Target, a CRM domain-containing protein from a Euryarchaeota archaeon: MVSKNLKREIQDLKITVRIGFNGIKESLLLEIIDQLKSRKMIKLKANKGVLDGPSRKTFWEDLAKRTDSKVINQIGNVAVFMKK
Starting binder, a 72-residue minibinder: GPEPRFTTEPALKAYYARRWDAAAARGDTRRMDRISRQFNRQLRELRRARGIPPTPEDEAEEAADELEELQQ

This is the structural model for those sequences.
Amino acid sequence: MVSKNLKREIQDLKITVRIGFNGIKESLLLEIIDQLKSRKMIKLKANKGVLDGPSRKTFWEDLAKRTDSKVINQIGNVAVFMKK
Amino acid sequence: GPEPRFTTEPALKAYYARRWDAAAARGDTRRMDRISRQFNRQLRELRRARGIPPTPEDEAEEAADELEELQQ
């Protein structure tokens, strides 16, 4: 259950991971893992329709799984990850 | 100069991918976001010209892009 304080915290996050046109590369996975070493939550933004492979509805869940993260919020091209 | 026009999605993607990557290499997040908005707009225009109707996600994306641009 998402608390009122958690919702505000999510809204205040700045985007610190931007996913480009080259799809999910190892450097992206390492960046996400690295940021979550020092941050409770991170906000990610992806370019629409330009990612190779899992460019469908499961994109965020696959990325979170590969970075040992969980998706706690997602709206369109933006998601919030937390370390598992 | 004037914004280029494209007749295929691969060509559109290739052009903006190179520019986005260059901005990313410089850490220029404002330019990266501007390039993403330019790409989104052109992709919507290209699909519209091909007779593909916009989705609710396209409409939400356009509204978000407009707000972001006003804040720049």

Everything said here about structure and binding comes from computational prediction, and nothing has been measured in the laboratory.

The binder is a bundle of three helices, and all three touch the target. The site is rich in positive charge, with Arg18 and Lys45 on strands and Lys48 on a helix. Among these charges lies a loop carrying Gly20, Phe21 and Asn22, and a second loop contributes Asn47. On binder helix 1, Lys13 and Ala17 pack against target Phe21, Trp20 covers Arg18, Ile19, Gly20 and Phe21, and Asp21 hydrogen-bonds to Asn22. On helix 2, Thr29 and Met32 pack on Arg18, Asp33 forms a salt bridge with it, Ser36 hydrogen-bonds to Asn47, and Phe39 packs on Phe21. Arg47, also on helix 2, sits close to Lys48, like charge beside like charge. On helix 3, Asp58 and Glu61 pair with Lys48, Glu61 also hydrogen-bonds to target Asn77, and Glu68 pairs with Lys45. This binder is the first working design, the one against which replacements are compared.

The first design carries D21E, L43R, R47L and E68D. In the working design, Asp21 holds Asn22, Leu43 only grazes Lys48, Arg47 lies near that same lysine, and Glu68 pairs with Lys45. The predicted effect is neutral: the model considers the new version about as likely to bind, and the working design stays as it is. Glu21 now makes only slight contact with Gly20 and Lys25, Asp68 and Leu47 have no lasting contact, and Glu61 loses its hydrogen bond to Asn77. Arg43 packs on Lys48 but brings a positive charge close to it, so one unfavorable pairing may simply have replaced another.

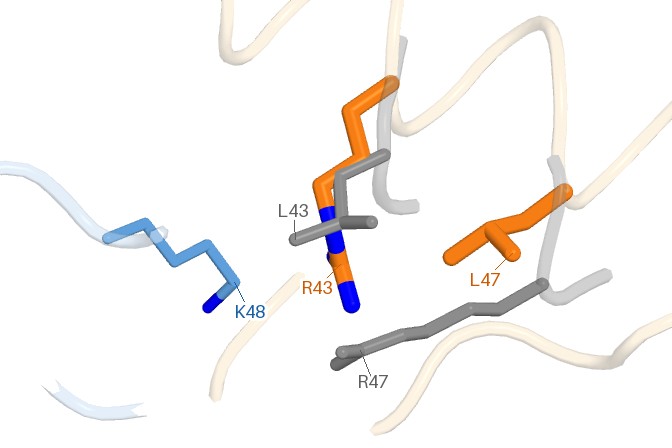
L43R and R47L near target Lys48, with the old side chains in gray, the new ones in orange and the target residue in blue. Dashes in these pictures mark polar contacts in a single prediction; the text counts only contacts that most of the models share.

Two contact residues change in the next design, A17I on helix 1 and M32D on helix 2. Ala17 packs on Phe21, and Met32 packs on Arg18. By the model, this version is much less likely to bind, and neither replacement is kept. The prediction no longer settles on a reliable placement, so the new contacts cannot be read. One possible reason is that isoleucine is too bulky for the space alanine fills against Phe21, although the pair does not show which replacement does the harm.

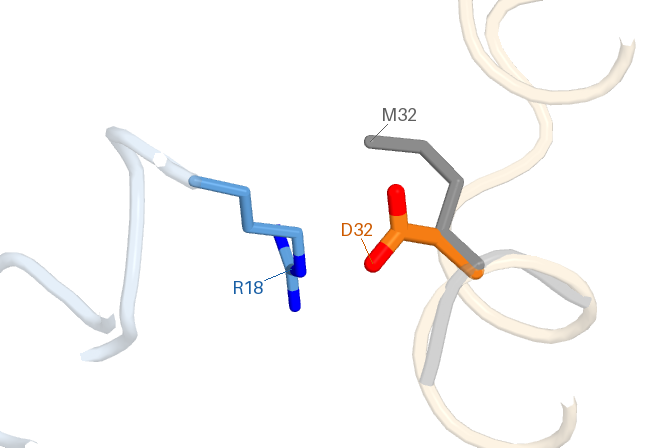
M32D beside target Arg18, with the variant laid onto the earlier design's pose.

W20L, T29Y, M32Y and D33A together rework the area around Arg18. Trp20 covers Arg18, Ile19, Gly20 and Phe21; Thr29 and Met32 pack on Arg18, and Asp33 pairs with it through charge. The resulting design is expected to be a far weaker binder, so the working design is unchanged. No dependable arrangement at the site emerges from the model. Alanine at 33 cannot offer Arg18 a negative charge, which probably contributes, but the four replacements cannot be separated.

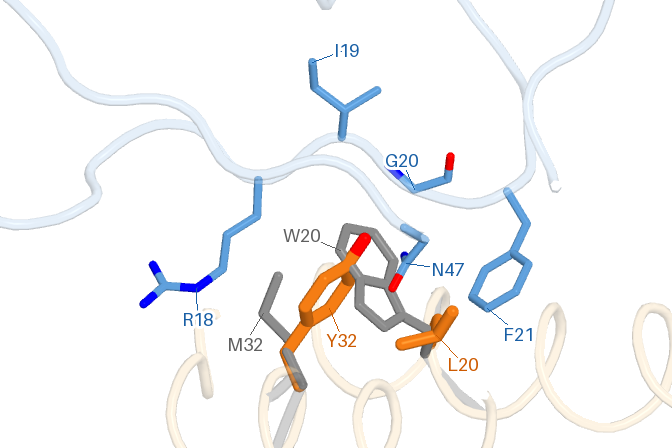
W20L and M32Y around target Arg18, Ile19, Gly20, Phe21 and Asn47, with the variant laid onto the earlier design's pose.

The design with K13M, A17E, M32W and D58E spans all three helices. Lys13 and Ala17 pack on Phe21, Met32 packs on Arg18, and Asp58 pairs with Lys48. These replacements are predicted to diminish binding strongly, and none is carried forward. Again the modelled position is too uncertain to interpret. D58E preserves the negative charge, so the trouble more likely lies in the other three, among them a charged and larger side chain facing the aromatic ring of Phe21.

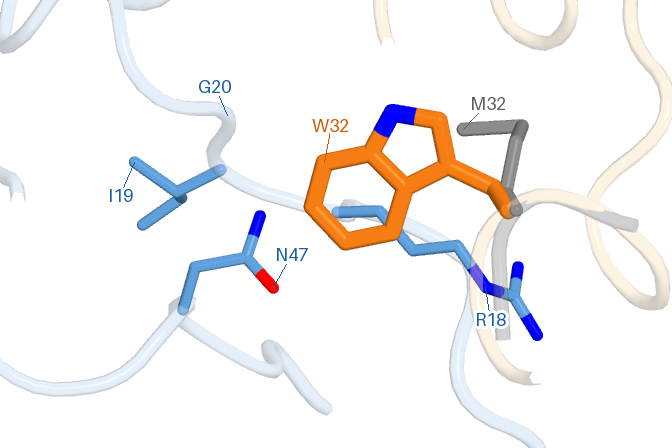
M32W near target Arg18, Ile19, Gly20 and Asn47, with the variant laid onto the earlier design's pose.

A17D, R31A, S36D and F39Y come together in another design. Ala17 and Phe39 both pack on Phe21, Ser36 hydrogen-bonds to Asn47, and Arg31 has no lasting contact with the target. The predicted effect is strongly negative, leaving the working design in place. The binder has no trustworthy location on the target, so the fate of each contact is unknown. A charged aspartate at 17 is a poor match for the hydrophobic face of Phe21, which may be part of the reason.

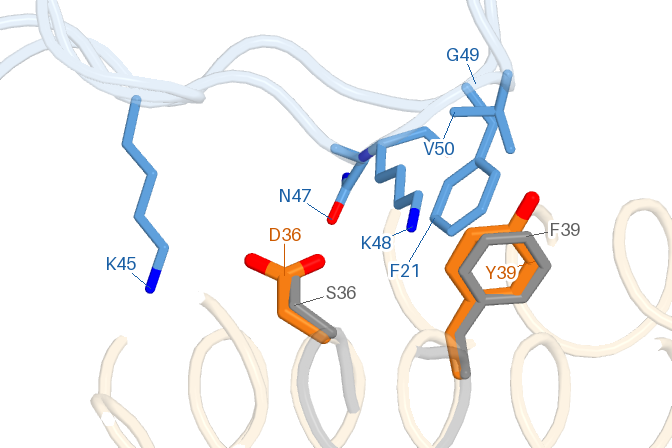
F39Y and S36D near target Phe21, Lys45, Asn47, Lys48, Gly49 and Val50, with the variant laid onto the earlier design's pose.

A17L is next paired with E61R. Ala17 packs on Phe21, while Glu61, on helix 3, packs on Lys48, forms a salt bridge with it and hydrogen-bonds to Asn77. The model rates this design much less likely to bind, and the working design holds. It gives no firm pose from which to read new contacts. E61R turns an attractive charge toward Lys48 into a repulsive one, a likely contributor, though the larger residue at 17 may also matter.

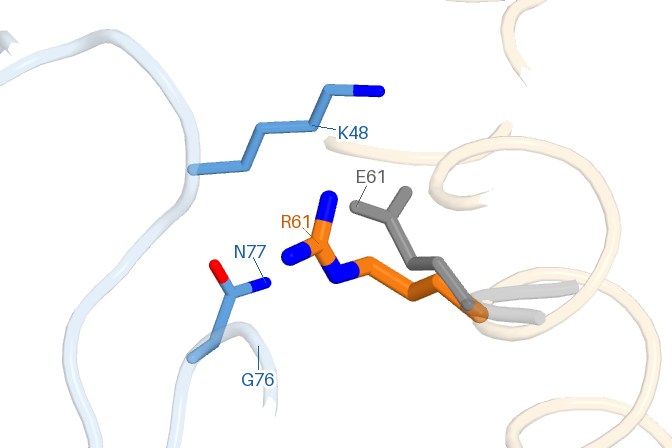
E61R near target Lys48, Gly76 and Asn77, with the variant laid onto the earlier design's pose.

The following design combines K13R, Y16M, L43F and A64M. Lys13 packs on Phe21, Tyr16 touches that residue only lightly, Leu43 grazes Lys48, and Ala64 has no lasting contact. This version is more likely to bind, by the model, and all four replacements enter the working design. Arg13 hydrogen-bonds to the backbone of Lys48, Met16 packs on Phe21, and Phe43 packs on Lys48, while Met64 still lacks a steady partner. Arg47 is no longer close to Lys48, and Glu61 loses its bond to Asn77. The gain may come from the broader hydrophobic surface at 16 and 43, but the four cannot be credited individually.

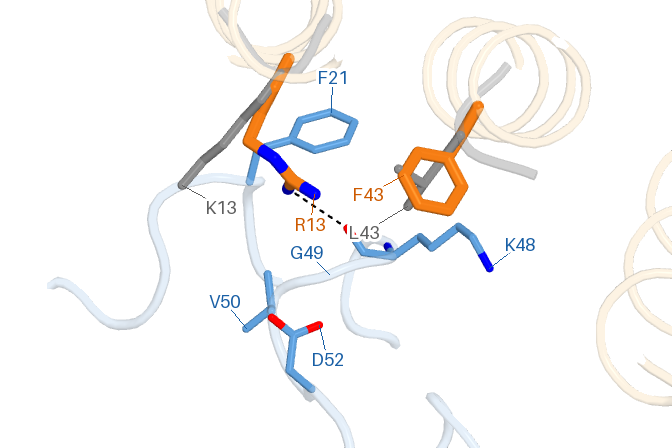
K13R and L43F near target Phe21, Lys48, Gly49, Val50 and Asp52.

From this new working design, R13K restores the original lysine, alongside D33S, F39H and E61R. Arg13 hydrogen-bonds to the Lys48 backbone, Asp33 pairs with Arg18, Phe39 packs on Phe21 and Lys48, and Glu61 packs on and pairs with Lys48. Binding is predicted to drop sharply, so all four are set aside. The model cannot place the binder with assurance. Two negative charges facing a basic site are lost at once, which plausibly weakens the attraction.

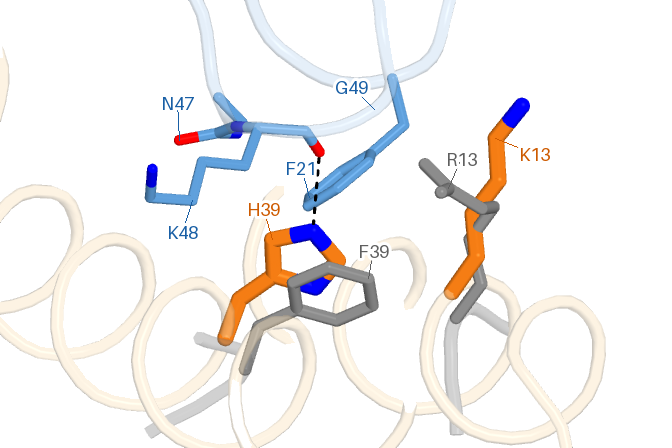
F39H and R13K near target Phe21, Asn47, Lys48 and Gly49.

R13K returns with F43I as its only companion. Arg13 is bonded to the backbone of Lys48, and Phe43 packs on the same residue. The outcome is essentially level: the design is expected to bind about as well as the working design, which therefore stays. Lys13 packs on Phe21 and Gly49, and Ile43 keeps the packing on Lys48. Elsewhere, Asp33 gains a salt bridge with Lys45, Phe39 reaches Gly49, and Arg37 comes near Lys45 with the same charge. Lysine retains the positive charge and isoleucine the hydrophobic character, which may be why little changes.

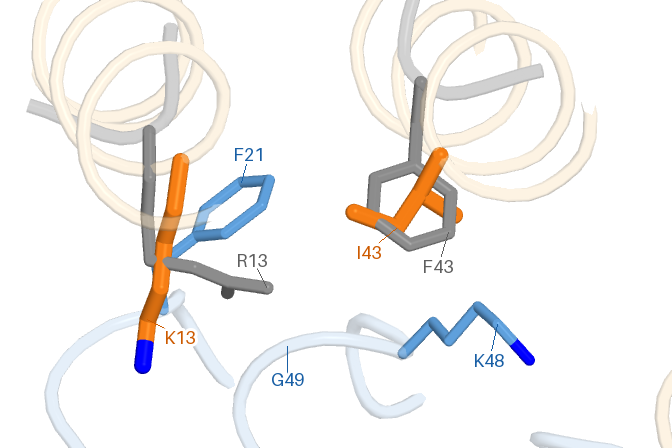
R13K and F43I near target Phe21, Lys48 and Gly49.

Another design joins F43M to E61R. Phe43 packs on Lys48, and Glu61 both packs on that lysine and pairs with it. It is predicted to be a much weaker binder, and the working design remains. Met43 now makes only passing contact with Lys48. Arg61 still packs there, but its positive charge lies close to both Lys48 and Arg56. Arg13 gains a salt bridge with target Asp52, evidently without making up the loss. Repulsion around Arg61 is a reasonable explanation, with some doubt left by the change at 43.

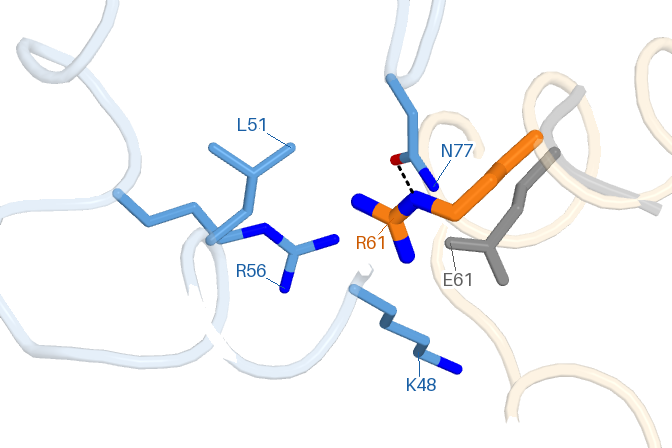
E61R near target Lys48, Leu51, Arg56 and Asn77, with the old binder laid onto the new pose.

T29E, D33W, F39R and E68D alter helices 2 and 3. Thr29 packs on Arg18, Asp33 pairs with it, Phe39 packs on Phe21 and Lys48, and Glu68 pairs with Lys45. The predicted effect is heavily negative, and nothing is carried forward. Without a settled pose, the new contacts stay unknown. F39R replaces a hydrophobic ring with a positive charge where Lys48 is already close, so repulsion may play a part in the combined result.

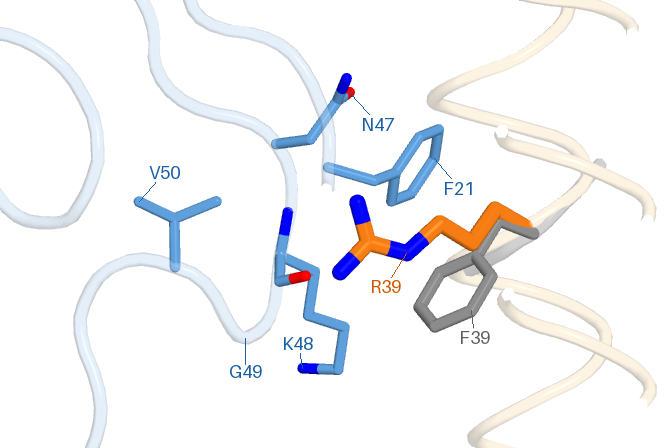
F39R near target Phe21, Asn47, Lys48, Gly49 and Val50, with the variant laid onto the earlier design's pose.

I35T on helix 2 and E62K on helix 3 both fall at positions without lasting contact with the target. The pair is predicted to boost binding, and both replacements join the working design. Neither new residue touches the target. Around them, Arg13 gains a hydrogen bond to the backbone of Phe21, Asp33 also pairs with Lys45, and Glu57 packs on Arg56, while Met16 loses its packing on Phe21. The contacts do not show how the two replacements produce these shifts.

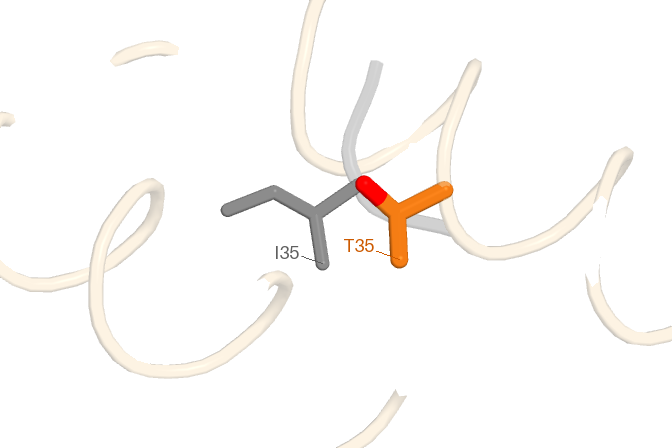
I35T on the binder, with no target residue close enough to be drawn.

S36R and P56A form the next design. Ser36 hydrogen-bonds to Asn47, and Pro56, on helix 3, has no steady contact. By the model, binding becomes much less likely, and the working design is kept. Arg36 only brushes Asn47, and Ala56 remains without a partner. Trp20 loses Ile19, Asp33 its link to Lys45, and Glu57 its packing on Arg56. The long, charged arginine probably suits this spot less well than the small, polar serine, though P56A is not tested separately.

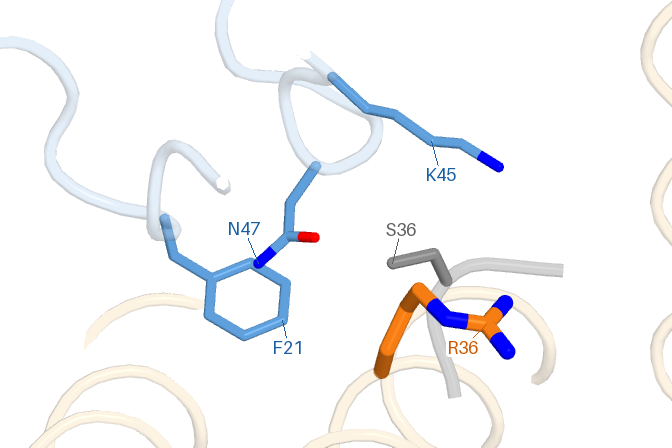
S36R near target Phe21, Lys45 and Asn47.

S36R appears again, now with E45Q. Ser36 still holds Asn47 in the working design, and Glu45, on helix 2, has no lasting contact. This too is expected to be a far weaker binder, and neither replacement is retained. Arg36 packs on Lys45 and Asn47 but sits close to the like charges of Arg18 and Lys45. Trp20 again loses Ile19, and Asp33 loses Lys45. Met16 regains Phe21, and Arg13 shifts its hydrogen bond from the backbone of Phe21 to that of Lys48. Charge repulsion at 36 is the likely problem.

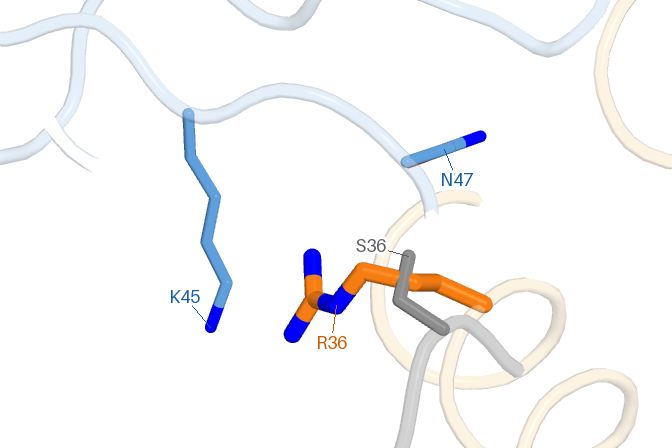
S36R near target Lys45 and Asn47.

W20H and M32D change two residues that pack on Arg18. Trp20 also covers Ile19, Gly20, Phe21 and Asn47. The model predicts a severe loss of binding, so the working design is unaltered. The binder's placement is again unreliable. Histidine is smaller and more polar than tryptophan and may not cover the same surface, but the contribution of M32D cannot be ruled out.

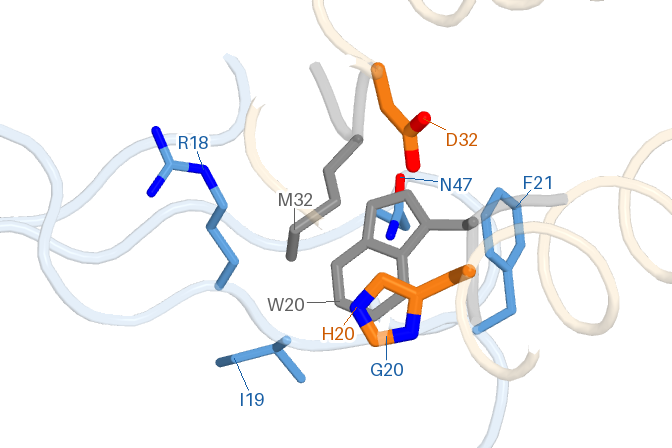
W20H and M32D near target Arg18, Ile19, Gly20, Phe21 and Asn47, with the variant laid onto the earlier design's pose.

R13K is then combined with E45Q. Arg13 packs on Phe21 and Gly49 and hydrogen-bonds to the backbone of Phe21; Glu45 touches nothing steadily. The predicted effect is close to nil, and the working design is left alone. Lys13 keeps its packing on Phe21 without the hydrogen bond or the contact with Gly49, and Gln45 still has no partner. The shared positive charge and remaining packing may be enough at position 13.

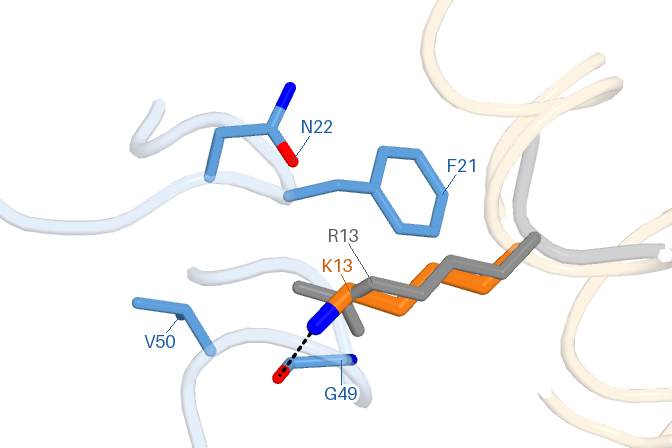
R13K near target Phe21, Asn22, Gly49 and Val50.

A17Y and F43M make up one more design. Ala17 packs on Phe21, and Phe43 packs on Lys48. It is much less likely to bind, by the model, and the working design stands. Tyr17 and Met43 keep those same partners, Asn40 adds packing on Lys48, and Arg13 exchanges its bond to the Phe21 backbone for a salt bridge with Asp52. These contacts alone do not account for so large a drop; crowding by the bigger tyrosine is possible but unproven.

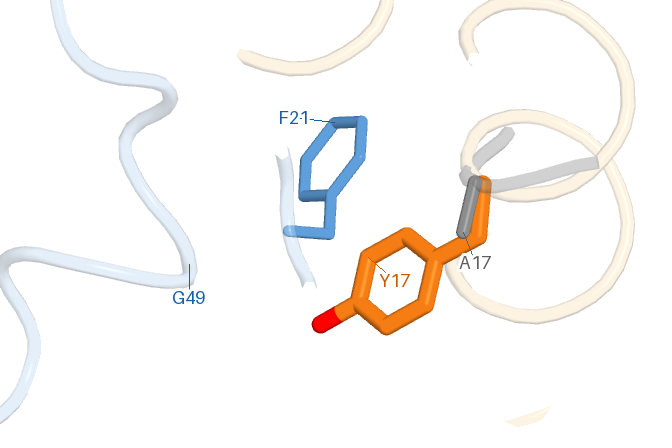
A17Y near target Phe21 and Gly49.

The overall best is therefore the working design that carries K13R, Y16M, I35T, L43F, E62K and A64M. It is predicted to be a far stronger binder than the starting design, with a confidently modelled interface. In it, Met64 packs on target Ile75 and Val78, and Glu61 pairs with both Lys48 and Arg56 and again bonds to Asn77.

Final binder: GPEPRFTTEPALRAYMARRWDAAAARGDTRRMDRTSRQFNRQFRELRRARGIPPTPEDEAEKAMDELEELQQ

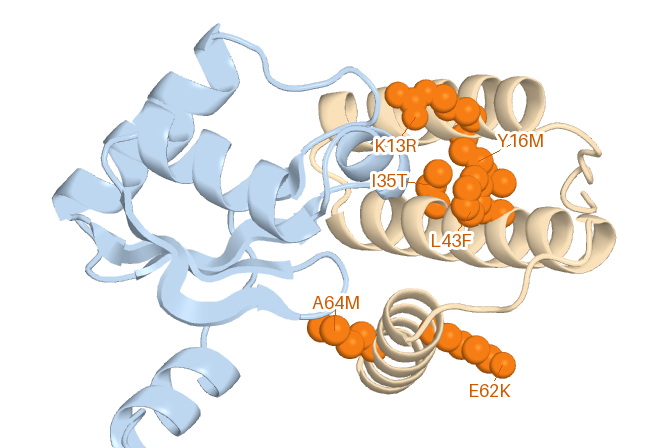
The whole final complex, with the target in pale blue, the binder in pale orange and the side chains that differ from the start as orange spheres.

Taken together, the predictions favor a binder that sets negative charge against the target's basic residues and hydrophobic surface around Phe21. Asp33, Asp58, Glu61 and Glu68 supply the charge for Arg18, Lys45, Lys48 and Arg56. Arginine at 61 accompanies a large predicted loss every time it appears, and so does every replacement of Asp33, always alongside other changes.

Position 17 appears to need a small residue: isoleucine, leucine, tyrosine, aspartate and glutamate all occur in much weaker predicted binders. Trp20 and Phe39 are best left as broad aromatic residues, and Met32 as it is, although none of them is tested alone. Ser36 suits Asn47, whereas arginine there fails in two different pairings.

Position 13 accepts arginine or lysine. At 43, phenylalanine belongs to the best design and isoleucine holds level, while methionine appears only in poor combinations. Positions without direct contact can still matter, as I35T and E62K suggest. What the predictions advise against is added positive charge near Lys45 and Lys48, bulk or charge at 17, and loss of the acidic residues that face the basic surface.